The target was a DUF1801 domain-containing protein from Thalassolituus.

Target sequence: MSKHWTPVTERHLAAMLRHAEQQMDPALHQIWQLIRLPLPELWQQHPWGDEGCGFWVVAVFGKTCVYFNDISQGFNSSIFMSWGHIEDYQTHTDALDVHLERLFQSHPDLTSAAN

Starting minibinder sequence: SLERIIRQIKRHIAFLEELIRILRRELEEVKRAGGGSPSAKREMALIIRYIELAEENLGYARENLREAEEELRRQ

Modelled complex:
């Protein structure tokens, strides 16, 4: 019995991202466009990512990356110390739009047109 | 490899630089077209906040590049 998993294909990931974008209100969608990578990147994460050759990172802001967890089939965030390596792992995940909304809920001026 | 990582970071930087250029162009268009109206001022304020977020992320990306390039020189 194989214990390995493989990362979702880029095509499948792109479809997931498009679906998530459709769920975003305009303010959240703009934030997503500001932090997303131009192309998703496969980053290492030890030990959980080792079985699948890494996790897809879809966005970066500061020293925080947003990755797709193939094991839990959803998105979460982690700090990183160097580009290409995810420092943390969390079993809990959410749909991308739900996760991003939580991540940026402390920035109401970015999620509202009213000042 | 560090060479691949450096290429990835440079791609991220180029993406952010283009995004900022687009946002600055939009800001100028709203300024020109809006005539100082309250709605134009609100729209400009939001675009300025988006530019600030993108510029902050660009600053981090440039730091990430410097760190990766320094590490490459140590090899």
């Amino acid at each position: 019995m194989s214990k390995h998993w493989t990362p979702v294909t880029e095509r499948h990931l792109a479809a997931m991202l498009r679906h998530a974008e459709q769920q975003m209100d305009p303010a959240l969608h703009q934030i997503w466009q500001l932090i997303r990578l131009p192309l998703p990147e496969l980053w290492q994460q030890h030990p959980w990512g080792d079985e699948g050759c890494g996790f897809w990172v879809v966005a970066v802001f500061g020293k925080t990356c947003v990755y797709f967890n193939d094991i839990s089939q959803g998105f979460n965030s982690s700090i990183f110390m160097s580009w290409g390596h995810i420092e943390d792992y969390q079993t809990h995940t959410d749909a991308l739009d739900v996760h991003l909304e939580r991540l940026f809920q402390s920035h109401p001026d970015l999620t509202s047109a009213a000042n | 490899s560090l060479e691949r990582i450096i290429r990835q970071i440079k791609r991220h930087i180029a993406f952010l630089e283009e995004l900022i250029r687009i946002l600055r162009r939009e800001l100028e268009e709203v300024k020109r077209a809006g005539g100082g109206s309250p709605s134009a001022k609100r729209e400009m304020a939001l675009i300025i906040r988006y530019i600030e977020l993108a510029e902050e992320n660009l600053g981090y990306a440039r730091e990430n590049l410097r760190e990766a390039e320094e590490e490459l020189r140590r090899q």

Every structure here was computed, and every statement about binding was inferred from those predictions rather than measured.

The first design combined L19F and R42K. The binder's Leu19, on helix 1, had rested against the target's Leu34, while Arg42, on helix 2, only grazed target Asn115. The modelled interaction got much weaker. Phe19 reached target Gln30 and Gln33 as well as Leu34, Lys42 found no steady partner, and binder His12 lost target Val60. The larger ring may have shifted helix 1, although neither mutation was tested alone.

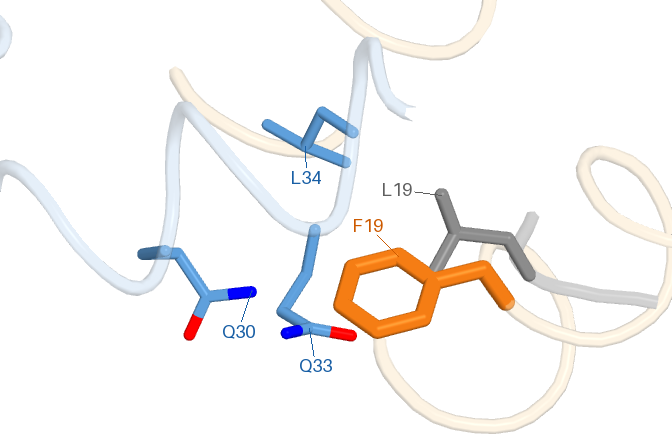
L19F beside target Gln30, Gln33 and Leu34, with the old side chain in gray, the new one in orange and target residues in blue. These views use one predicted model apiece and draw its polar contacts as dashes; only those that persist from model to model count as bonds in the text.

Next came H12L with N57W. In the starting binder, His12 on helix 1 lay against target Leu37, Val60 and Trp83, and Asn57 on helix 2 touched target Phe61 while hydrogen-bonding to the backbone of Val60 and Gly62. This design scored far below the incumbent. It could not be placed reliably on the target, perhaps because two closely fitted polar side chains had become hydrophobic.

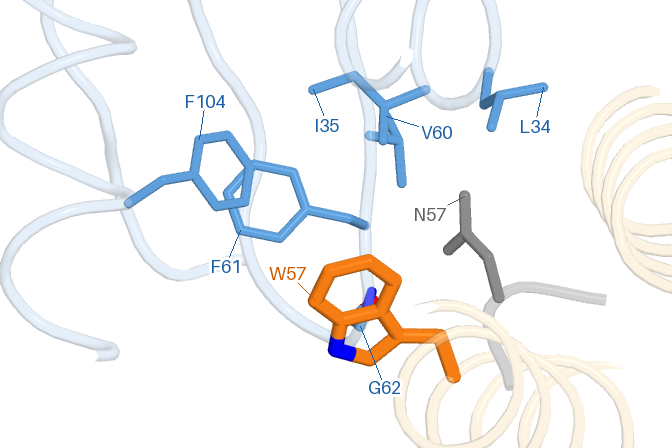
N57W among target Leu34, Ile35, Val60, Phe61, Gly62 and Phe104.

Y50Q replaced a helix 2 tyrosine that leaned on the target's Gln30 and Leu34. The mutation was predicted to diminish binding sharply, and no dependable pose emerged. Glutamine probably offered too little nonpolar surface to cover Leu34.

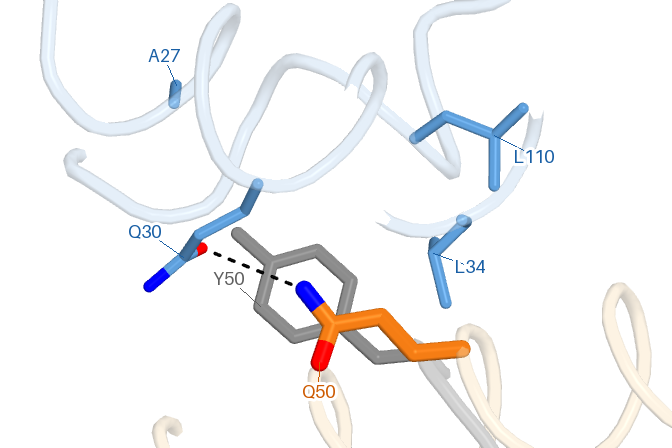
Y50Q with target Ala27, Gln30, Leu34 and Leu110.

N57W was then tried alone, removing the amide that bonded to the backbone of target Val60 and Gly62. It was expected to reduce affinity greatly, and the binder's position became uncertain. Tryptophan was therefore enough to upset the model, presumably because its bulky ring could not approach the backbone as the amide had.

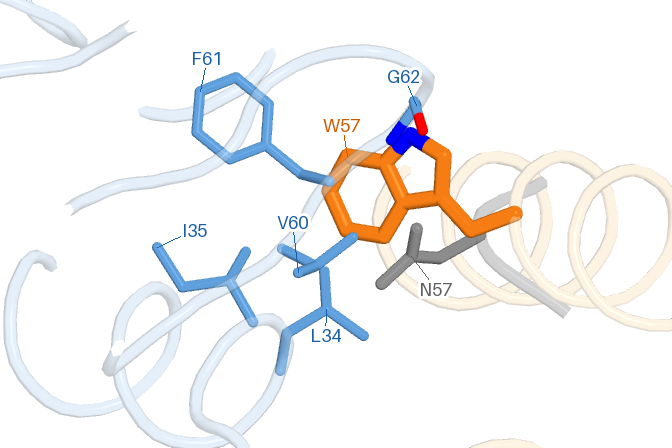
N57W near target Leu34, Ile35, Val60, Phe61 and Gly62.

R11V and E56H changed one residue on each binder helix. Arg11 had run along target Pro38 and Leu39 and formed a salt bridge with Glu41, while Glu56 touched target Phe61. The pair scored far below the incumbent and gave no trustworthy pose. Valine has neither the reach nor the charge for that bridge, a plausible cause, though the histidine may have contributed.

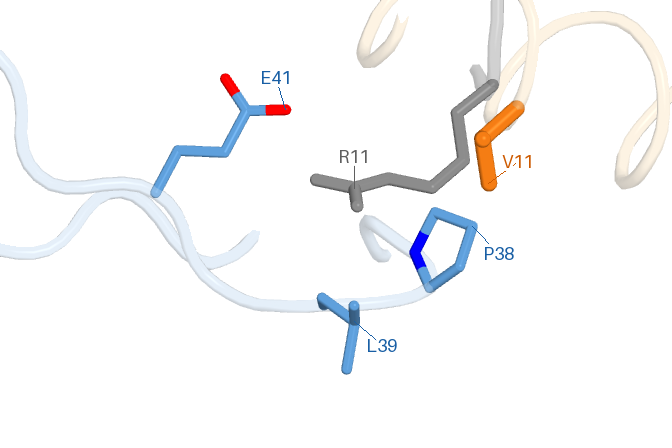
R11V with target Pro38, Leu39 and Glu41.

Q8M altered a helix 1 glutamine that sat against the target's Glu41. The modelled interaction became much weaker. Yet Met8 still touched Glu41, and binder Asn57 even gained a hydrogen bond to the backbone of target Leu34, so the contacts did not explain the loss.

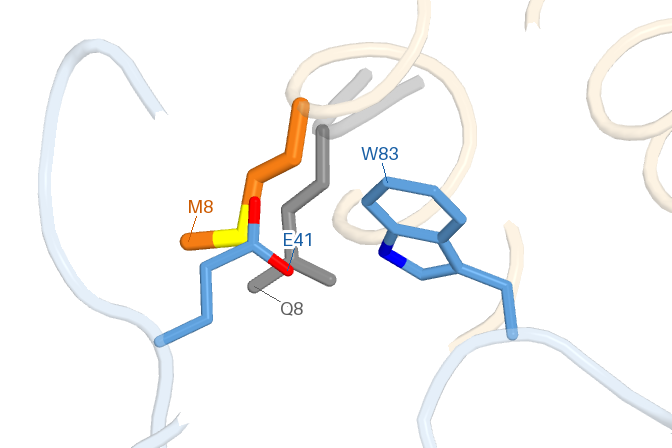
Q8M beside target Glu41 and Trp83.

The next design paired I5W with H12L. Both original binder residues touched the target's Trp83, and His12 also met Leu37 and Val60. Predicted binding diminished steeply, leaving no reliable placement. Both designs containing H12L had now fared badly, which hinted that leucine could not stand in for the flat, polar histidine ring, but each carried a second mutation.

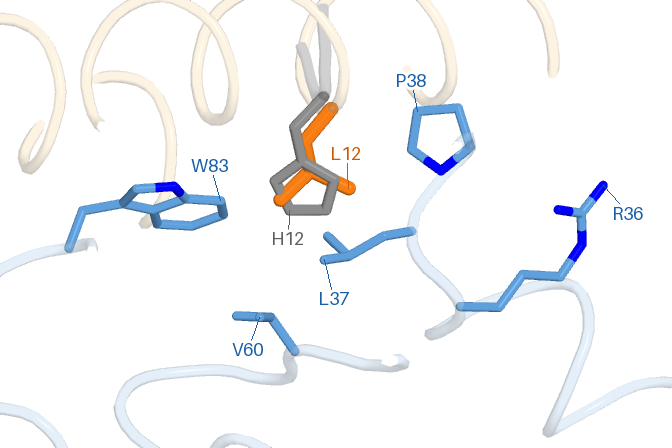
H12L, with the variant laid onto the earlier design's pose, among target Arg36, Leu37, Pro38, Val60 and Trp83.

L53K put a charge on helix 2 where leucine had nestled among the target's Leu34, Phe61 and Leu110. A large reduction in affinity was expected. Of those partners Lys53 kept only Leu110, and binder Glu56 also came away from Phe61. This hydrophobic patch probably offered nothing to repay the cost of stripping water from a charged amine.

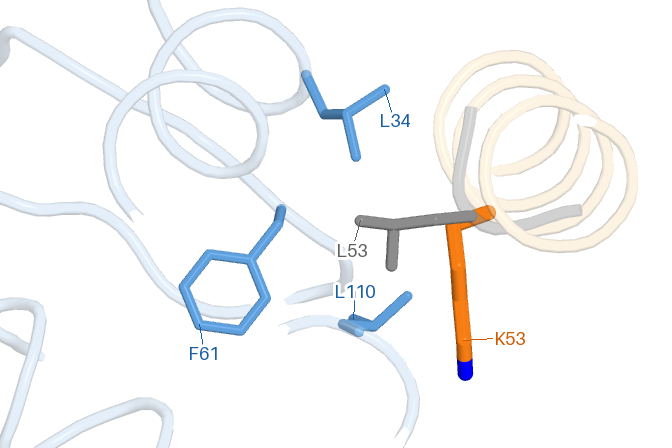
L53K with target Leu34, Phe61 and Leu110.

N57E exchanged the binder amide that bonded to target Val60 and Gly62 for a carboxylate. The design scored far below the incumbent, with no convincing pose. Charged glutamate cannot donate a side-chain hydrogen bond, so it was likely a poor partner for any backbone carbonyls there.

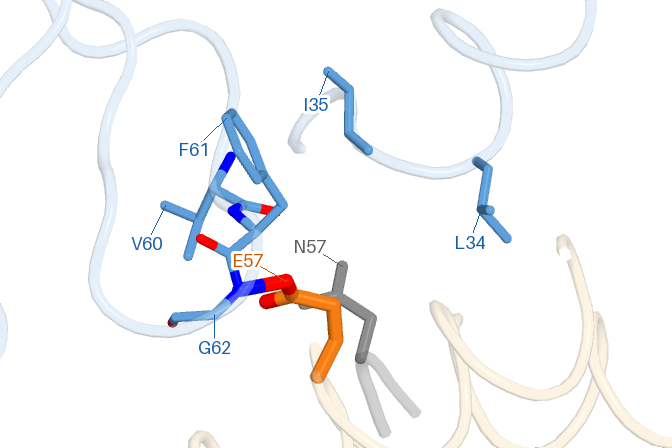
N57E near target Leu34, Ile35, Val60, Phe61 and Gly62.

L53P returned to the binder leucine that contacted target Leu34, Phe61 and Leu110. It was predicted to diminish binding severely, and the docking became uncertain. Proline may have both removed much of that hydrophobic contact and distorted helix 2, since it lacks a backbone NH.

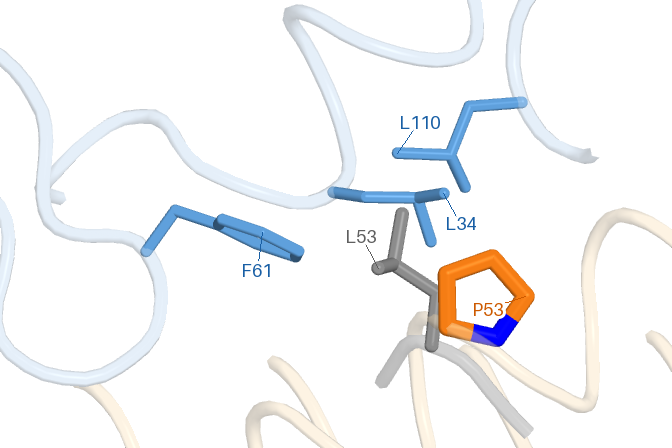
L53P among target Leu34, Phe61 and Leu110.

I5M and L46Q came together, at binder positions that had touched target Trp83 and Ala113, respectively. The modelled interaction got weaker, though less drastically than in the preceding designs. Met5 stayed on Trp83, whereas Gln46 left Ala113 and merely brushed target Asp109 and Leu110. Losing that small nonpolar contact may have mattered, but its effect could not be separated from the methionine's.

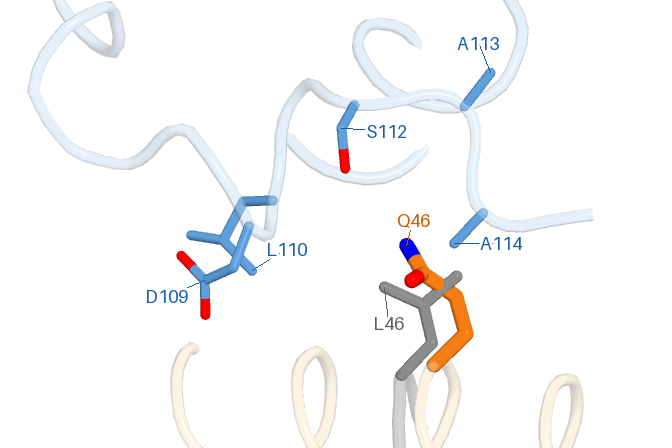
L46Q with target Asp109, Leu110, Ser112, Ala113 and Ala114.

N57L placed a hydrophobic side chain of similar size where the binder's asparagine had bonded to target Val60 and Gly62. Expected affinity was greatly reduced, and no pose could be trusted. Because leucine roughly matches asparagine in shape, this pointed to hydrogen bonding as the missing ingredient.

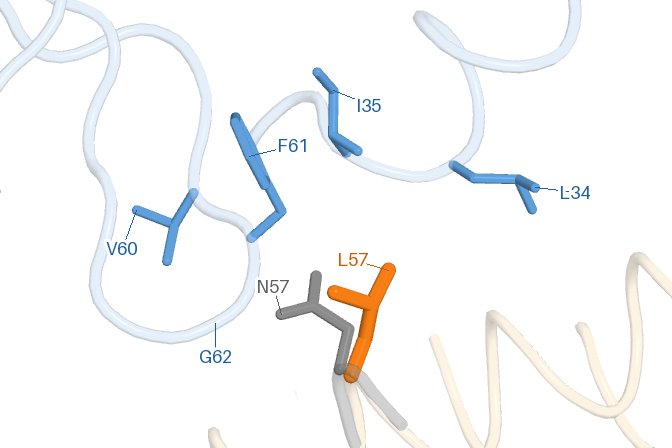
N57L beside target Leu34, Ile35, Val60, Phe61 and Gly62.

F15Y added a hydroxyl to the helix 1 ring that lay against the target's Arg36 and Pro38. The mutation was predicted to boost binding, and this design replaced the starting sequence as the incumbent. Tyr15 kept both contacts and hydrogen-bonded to the side chain and backbone of target Gln33, while binder Asn57 gained a bond to the backbone of target Leu34. The hydroxyl apparently reached polar partners without sacrificing the ring's fit.

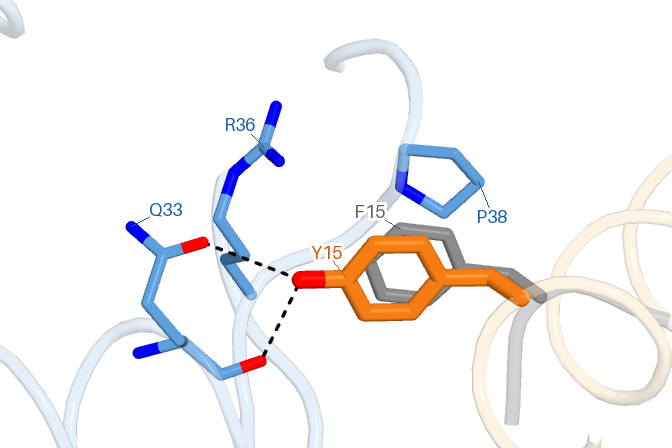
F15Y with target Gln33, Arg36 and Pro38.

With Tyr15 carried forward, Q8R changed the binder glutamine next to target Glu41. The design scored about level with the incumbent and was not kept. Arg8 touched Glu41 without forming a salt bridge, which may be why the complementary charge brought no benefit.

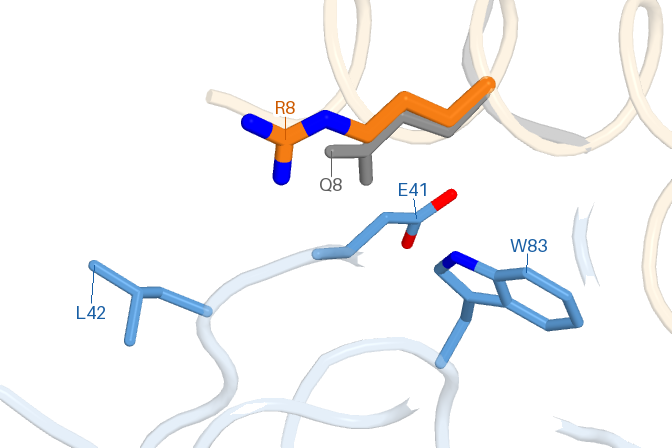
Q8R near target Glu41, Leu42 and Trp83.

Q8V was then combined with N64Q. Binder Gln8 had contacted target Glu41, and Asn64, on helix 2, had hydrogen-bonded to target Lys63 while resting on Phe80 and Trp83. The modelled interaction weakened greatly. Val8 touched Glu41 and Trp83, and binder Arg4 gained a salt bridge to Glu41. Gln64 kept its aromatic neighbours, but Lys63 lost both that hydrogen bond and its salt bridge to binder Glu67, and binder His12 left target Val60. These losses probably outweighed the gains, though either mutation could have been responsible.

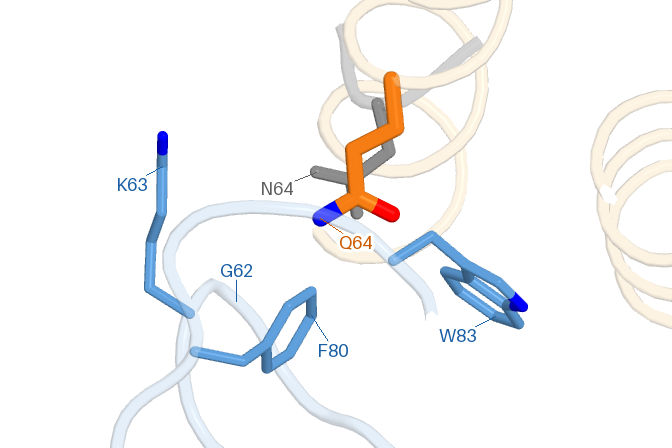
N64Q with target Gly62, Lys63, Phe80 and Trp83.

Y15F and Y50F removed two binder hydroxyls. Tyr15 had bonded to target Gln33, and in the incumbent Tyr50 touched target Gln30, Leu34 and Leu110, bonding to the backbone of the last. The pair was expected to reduce affinity. Phe15 stayed on target Arg36 and Pro38, and Phe50 on Gln30 and Leu34, but the hydrogen bonds vanished, as did the salt bridge from binder Arg49 to target Asp109. The lost polar contacts were the likely cause, in unknown proportions.

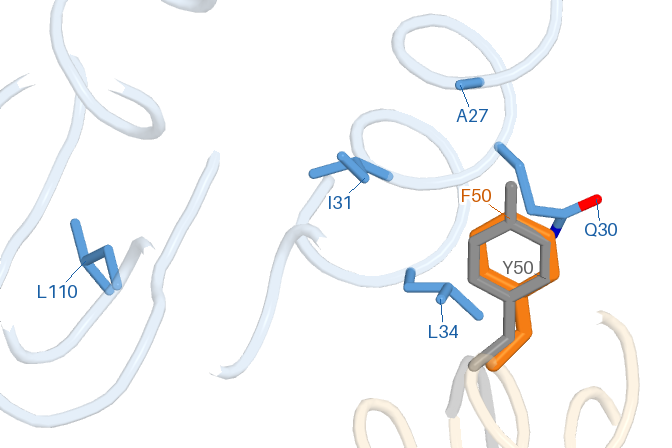
Y50F among target Ala27, Gln30, Ile31, Leu34 and Leu110.

Y50P and E56L both fell on helix 2, where Tyr50 had engaged target Gln30, Leu34 and Leu110, and Glu56 had met target Phe61. Predicted binding was essentially unchanged, so the incumbent stayed. Pro50 still touched Gln30 and Leu34, and Leu56 contacted Phe61 and target Asp109. That aspartate lost its bridge to binder Arg49 but gained a hydrogen bond from binder Tyr60. Gains may have offset losses, so this did not show that proline alone was harmless.

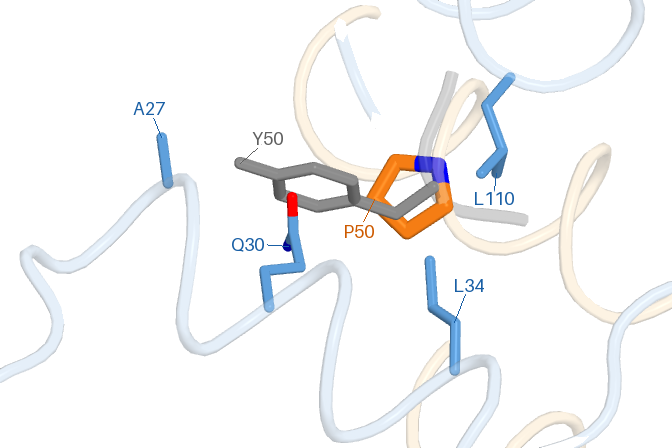
Y50P beside target Ala27, Gln30, Leu34 and Leu110.

Another design joined R49F to N57Q. Binder Arg49 had formed the salt bridge with target Asp109, and Asn57 had touched target Phe61 and bonded to the backbone of Leu34, Val60 and Gly62. Together the mutations were expected to enhance affinity, and both passed into the new incumbent. Phe49 settled against target Leu110, while Gln57 kept Phe61 and the bond to Gly62. Binder His12, Tyr50 and Leu53 stopped packing against target Val60, Leu110 and Phe61, respectively. New hydrophobic burial, with an amide retained at position 57, may have outweighed the losses, but neither mutation could be credited alone.

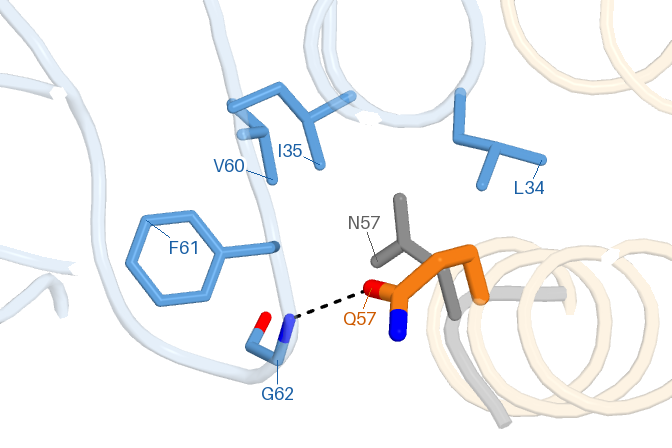
N57Q with target Leu34, Ile35, Val60, Phe61 and Gly62.

On that background, Y15F removed only the binder hydroxyl that bonded to target Gln33. The design scored far below the incumbent and could no longer be placed reliably. This supported the inference that the bonds to Gln33 helped anchor helix 1.

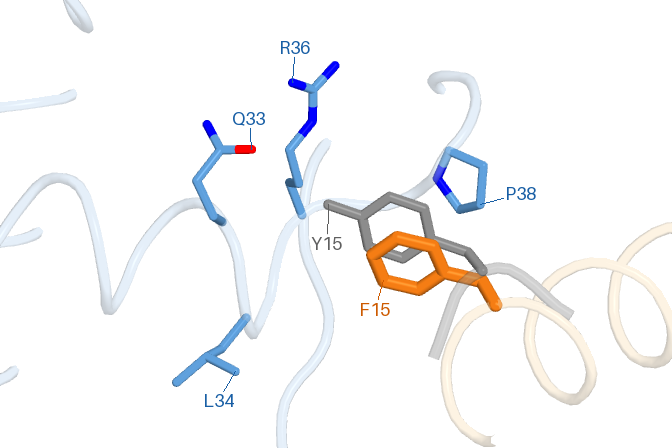
Y15F near target Gln33, Leu34, Arg36 and Pro38.

The best design overall thus carried F15Y, R49F and N57Q. It scored above the starting binder, and its interface was predicted with confidence.

Final sequence: SLERIIRQIKRHIAYLEELIRILRRELEEVKRAGGGSPSAKREMALIIFYIELAEEQLGYARENLREAEEELRRQ

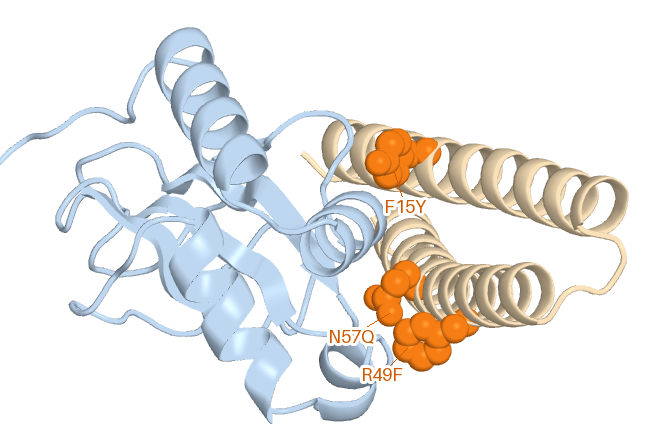
The final complex, with the target in pale blue, the binder in pale orange and the side chains changed by F15Y, R49F and N57Q as orange spheres.

On binder helix 1, the predictions most clearly favored tyrosine at position 15, with its ring on target Arg36 and Pro38 and its hydroxyl on Gln33. They also supported keeping Arg11 for target Glu41, His12 for target Leu37 and Trp83, Ile5 for Trp83, and Leu19 for target Leu34, although that evidence came from paired mutations. Position 8 accepted polar glutamine or arginine, while designs with methionine or valine there fared poorly.

On helix 2, they favored nonpolar surface against the target's Leu34 and Leu110, supplied by Phe49, Tyr50 and Leu53, and a neutral amide at position 57 to bond with the target backbone around Gly62. Asn64, beside target Trp83, also seemed worth keeping. The changes they most clearly argued against on this helix were glutamine at 50, lysine or proline at 53, and tryptophan, leucine or glutamate at 57.